# Redesigning a nanobody against a TetR family regulator

The target is a TetR family transcriptional regulator from Chloroflexota.

Target sequence, possibly a single domain of the protein: MGKRRWLNCELVIGRAMVMADAAGSATAVSLTALAESLDVRALSLYNHVASLEDLQHGMAVAGVRLLLDELRVAAVGLVARPSLEAMAHAYGHFAHNHPGIYPLTVRAPEPDDAELGMLAQELV

Starting nanobody, numbered sequentially along the chain: QVQLVESGGGLVQAEGSLRLSCLVSGDIDYALAIGWYRQAPGKQREFVARIYVVTKIDYADSVRGRFTISKDNSKKTLYLQMGSLQPEDTAVYYCRLLSLSGYWGQGTQVTVSS

All structures and binding outcomes here come from computation, not measurement.

## S101W

The first replacement, S101W in the nanobody's CDR3, is predicted to improve binding greatly. The serine hydrogen-bonds to the target's E10 through both side chain and backbone. Tryptophan gives that up and lies against the target's R65, while the nanobody's D29 loses a backbone hydrogen bond to target R15.

A broad ring resting on arginine's long side chain is plausibly worth more than these polar links, which water can compete for. This design becomes the running best.

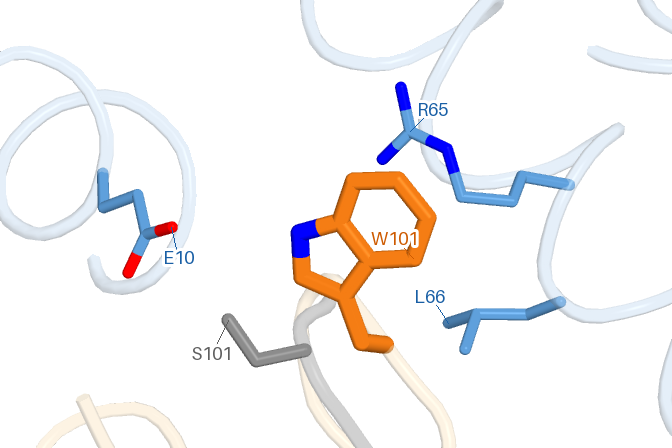
S101W beside target E10, R65 and L66, with the old side chain in gray, the new one in orange and target residues in blue. These views use one predicted model apiece and draw its polar contacts as dashes; some don't hold up in repeat predictions, and the text doesn't count them.

## G102Y

Next door in CDR3, G102Y is expected to hurt. Glycine only grazes the target's L66 and D69, whereas tyrosine rests against D69, and the nanobody's D27 gains a salt bridge to target R5. These added contacts do not explain the setback, though the loop may depend on glycine's small size or flexibility. Glycine stays.

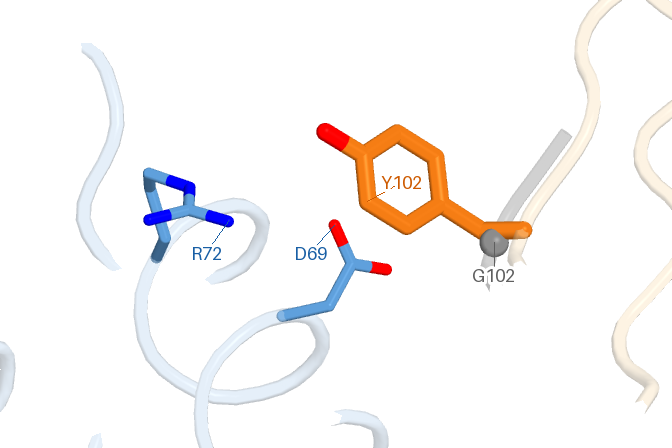
G102Y with target D69 and R72.

## R50I

R50I, in CDR2, comes out about level with the running best in the prediction. The arginine only brushes the target's E70 at this stage, and isoleucine finds no lasting partner. The nanobody's L98 also loses its contact with target L66. Arginine's charge seems to contribute little here, but with nothing gained, R50 is retained.

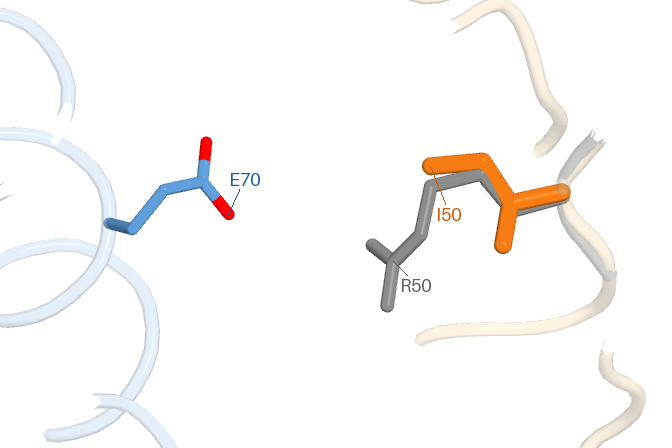
R50I near target E70.

## S99T

With S99T in CDR3, the nanobody is expected to be a much weaker binder. Serine lightly touches the target's L66, and threonine does the same while also grazing E10. Elsewhere, the nanobody's L32 reaches target H98 and its W101 reaches target E10.

Nothing in these contacts accounts for so large a drop. One possibility is that threonine's extra methyl group, branching close to the backbone, disturbs the loop's shape. The replacement is dropped.

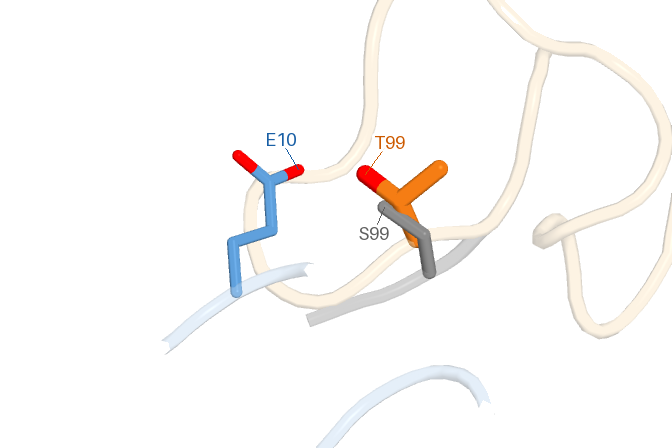
S99T alongside target E10.

## V54R

The CDR2 replacement V54R is predicted to leave binding essentially unchanged. Valine skims the target's D21 and A22. Arginine settles against A22 and hydrogen-bonds to its backbone, and the neighboring nanobody residue V53 meets target V18. The cost of holding a long, flexible side chain still may offset these gains. Valine remains.

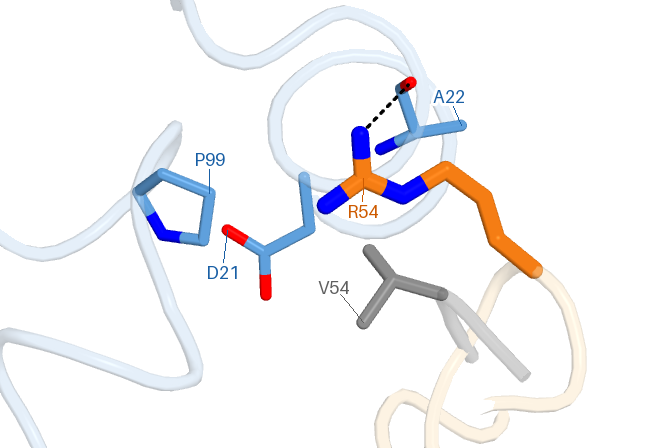
V54R with target D21, A22 and P99.

## G102D

G102D, in CDR3, comes out far behind in the prediction. Where glycine makes only light contact, aspartate presses against the target's D69, bringing negative charges together. That repulsion is a likely contributor, and a new hydrogen bond from nanobody W101 to target E10 does not make up the loss. The running best keeps its glycine.

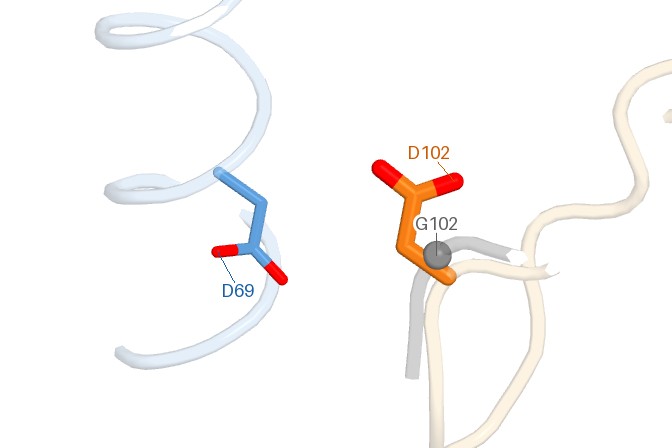
G102D next to target D69.

## G102R

At the same position, G102R is predicted to impair binding severely. Unlike glycine, arginine forms a salt bridge with the target's D69 and a hydrogen bond to the backbone of E122, but it also approaches the positively charged R72. The nanobody's W101 gains contact with target E10, while its L98 comes away from target L66.

Aromatic, negative and positive side chains have now all lost to glycine. Charge alone cannot explain that, so limited room or a need for glycine's backbone freedom seems more likely. G102 stays.

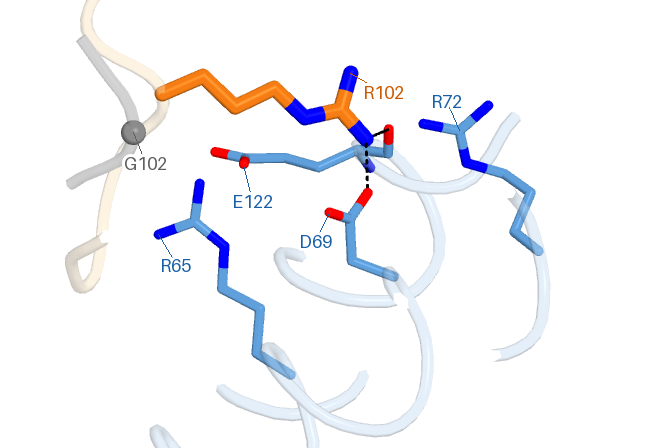
G102R with target R65, D69, R72 and E122, the old binder laid onto the new pose.

## D27F

In CDR1, D27F is expected to make little difference. Aspartate sits in faint contact with the target's N8, and phenylalanine leans on L11 instead. Ring against leucine is a reasonable hydrophobic pairing, but it may be too peripheral to matter. It is not carried forward.

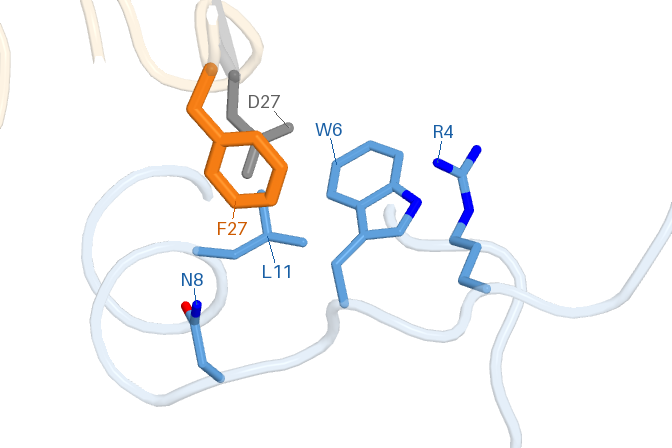
D27F among target R4, W6, N8 and L11.

## Y52L

Y52L, in CDR2, is expected to help. Tyrosine hydrogen-bonds to the target's N97 and lies against both N97 and H98, whereas leucine keeps only the close contact with N97. A shorter list of contacts does not explain an improvement, though the smaller side chain may let the surrounding surfaces fit more comfortably. The design carrying S101W and Y52L is the new running best.

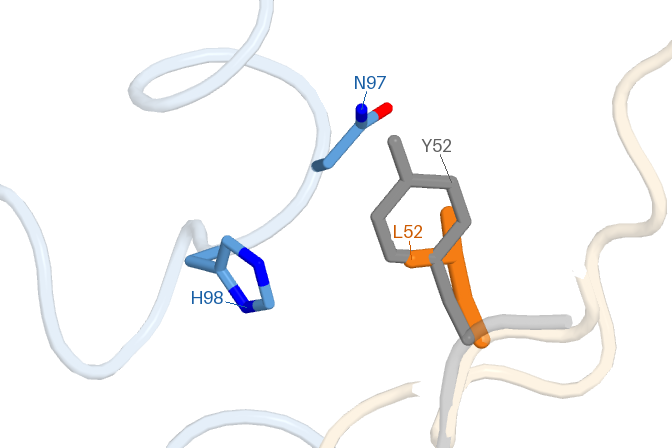
Y52L beside target N97 and H98.

## W101R

Back in CDR3, W101R comes out behind in the prediction. Arginine trades tryptophan's contact with the target's R65 for a salt bridge to E10. The nanobody also loses the salt bridge from its D29 to target R5 and the backbone hydrogen bond from its L100 to target R65.

Serine and arginine both make polar links to E10, and both trail tryptophan. This suggests that covering R65 is the better use of the position, and W101 is kept.

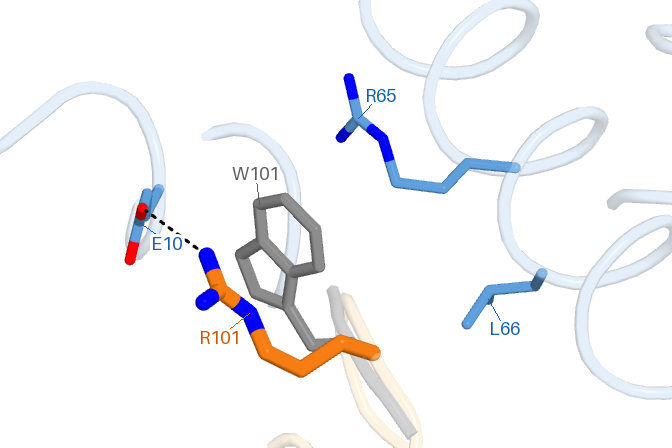
W101R with target E10, R65 and L66.

## L32E and L52T

Combining L32E in CDR1 with L52T in CDR2 is predicted to impair binding heavily. Beforehand, the nanobody's L32 nestles against the target's M17, V18 and I101, and its L52 against N97. Afterward, the nanobody cannot be placed on the target reliably, so there are no new contacts to interpret.

Putting a charge against a hydrophobic patch would be costly, but the effect of glutamate cannot be separated from that of threonine. Neither is adopted.

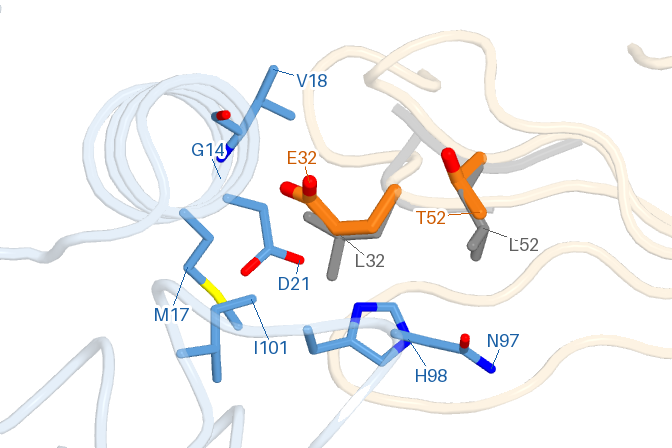
L32E and L52T, laid onto the earlier design's pose, with target M17, V18, N97, H98 and I101 among the residues drawn.

## R96S and L100V

A design with both R96S and L100V in CDR3 is expected to be a far weaker binder. The nanobody's R96 forms salt bridges with the target's D69 and E70, and serine has no steady partner in their place. At position 100, valine keeps leucine's contacts with target E10 and I13 and its backbone hydrogen bond to R65, but no longer reaches G14. Nanobody D29 also parts from target R5, and nanobody W104 from target V73.

Leaving the acidic pair unmatched looks damaging, although the shorter side chain at 100 may share the blame. Both original residues stay.

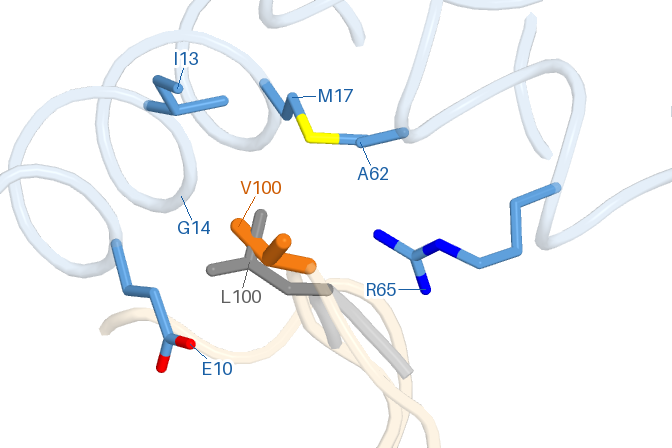
L100V surrounded by target E10, I13, G14, M17, A62 and R65.

## R50E

The CDR2 charge reversal R50E is expected to hurt. In the running best, arginine now just skims the target's N97, and glutamate forms a hydrogen bond to it. That bond does not explain the decline. A negative charge may be unwelcome when facing a surface that includes the target's D69 and E70, so arginine is retained.

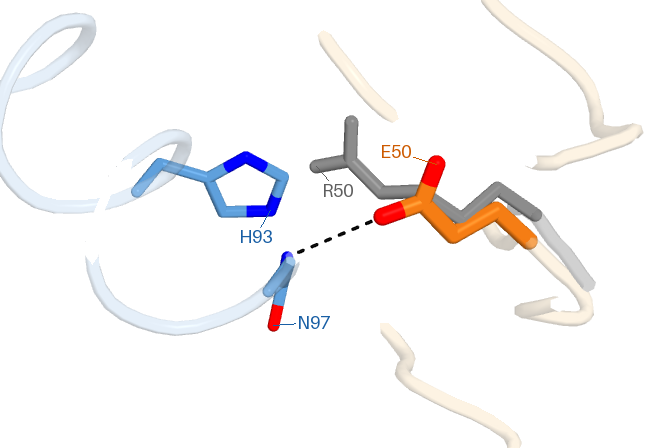
R50E near target H93 and N97.

## Y30L and L32V

Together, the CDR1 replacements Y30L and L32V come out ahead in the prediction. Leucine at 30 preserves tyrosine's contacts with the target's L11 and G14 and adds R15. Valine at 32 holds on to target M17, V18 and I101 and adds H98. The nanobody's L100 picks up target M17, while its D29 loses the salt bridge to target R5.

Smaller side chains touching more of the target suggest that the loop sits closer to the helix. Neither replacement can be credited alone, and both join the running best.

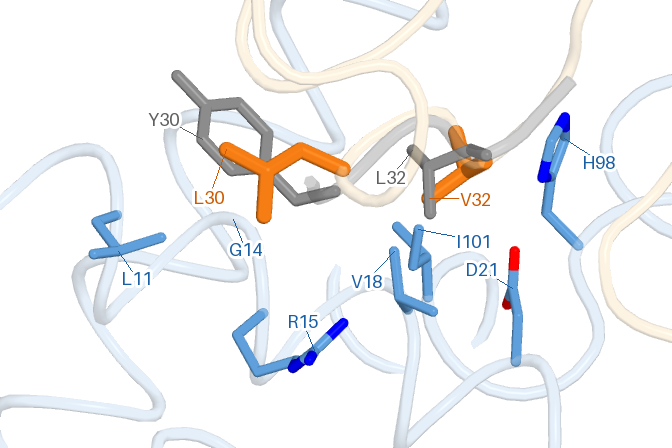
Y30L and L32V with target L11, G14, R15, V18, D21, H98 and I101.

## V54P and K56G

Pairing V54P with K56G in CDR2 is predicted to impair binding sharply. In the running best, the nanobody's V54 rests on the target's P99 and its K56 hydrogen-bonds to target H96. With both replaced, no trustworthy bound arrangement emerges.

Proline restricts the backbone, while glycine loosens it and removes the lysine side chain. Either could upset the loop, and the pair is discarded.

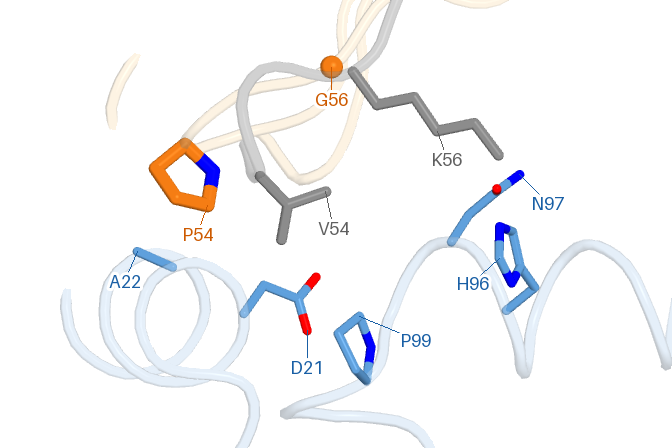
V54P and K56G, laid onto the earlier design's pose, with target D21, A22, H96, N97 and P99.

## V54I

V54I leaves predicted binding about where it was. Valine's contact with the target's P99 gives way to isoleucine's contact with A22, apparently an even exchange. Together with the arginine result, this suggests that this CDR2 position tolerates larger side chains without rewarding them. Valine stays.

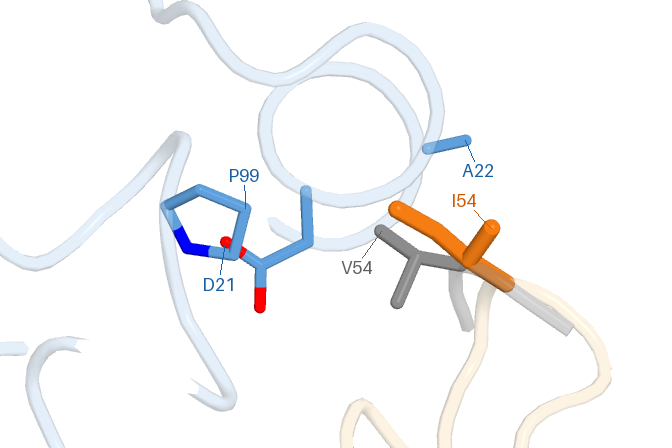
V54I with target D21, A22 and P99.

## R50N

With R50N in CDR2, the nanobody is expected to be a weaker binder. Arginine's light touch on the target's N97 disappears, and asparagine makes no stable contact.

Isoleucine also lacked a partner yet did no harm in an earlier design, so contacts alone do not explain this. Since both glutamate and asparagine fall behind, the position may prefer some hydrocarbon bulk, which arginine's stem and isoleucine provide. R50 is kept.

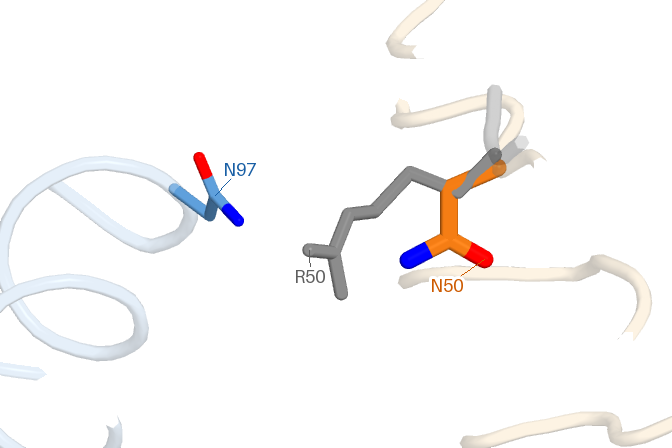
R50N near target N97.

## The final design

The best design overall carries Y30L, L32V, Y52L and S101W. It is predicted to bind far better than the starting nanobody, and its interface is modelled with confidence.

Final sequence: QVQLVESGGGLVQAEGSLRLSCLVSGDIDLAVAIGWYRQAPGKQREFVARILVVTKIDYADSVRGRFTISKDNSKKTLYLQMGSLQPEDTAVYYCRLLSLWGYWGQGTQVTVSS

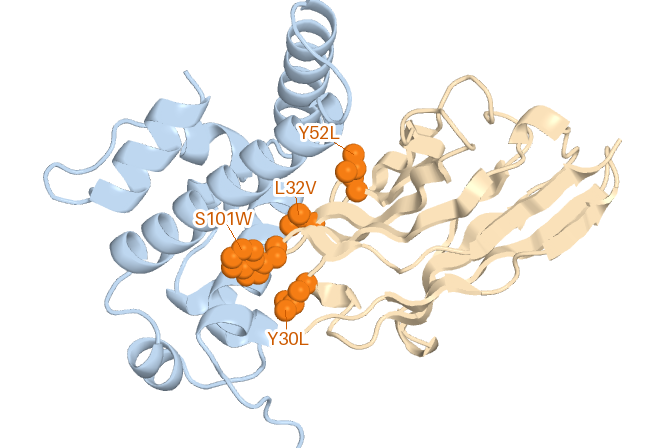
The whole final complex, with the target in pale blue, the nanobody in pale orange and the side chains that differ from the start as orange spheres.

## What this target wants from a binder

The predictions favor compact hydrophobic side chains along the target's helix from E10 to A22. The nanobody's L30 covers L11, G14 and R15, its V32 meets M17 and V18 along with H98 and I101 beyond that helix, and its L100 lies against E10, I13 and M17. Nanobody V53 extends this surface to target V18, D21 and A22.

On the helix running from the target's R65 to V73, the strongest lesson is a large aromatic at nanobody position 101, against R65. Beside it, the modelled interface uses nanobody L98 against target L66, a positive R96 against target D69 and E70, and framework W104 against target V73. Framework Q44 reaches the target's V76 and L78 just beyond.

In CDR2, leucine is favored over tyrosine at 52, facing target N97, while K56 supplies a hydrogen bond to target H96. Nanobody positions 27 and 54 tolerate some changes but offer no predicted gain.

The predictions argue against replacing the nanobody's G102, putting threonine at 99, or placing glutamate or asparagine at 50. They also disfavor the pairs L32E with L52T, R96S with L100V, and V54P with K56G, though the individual effects are unresolved. Throughout, they tend to favor a snug fit and undisturbed loops over an extra hydrogen bond or salt bridge.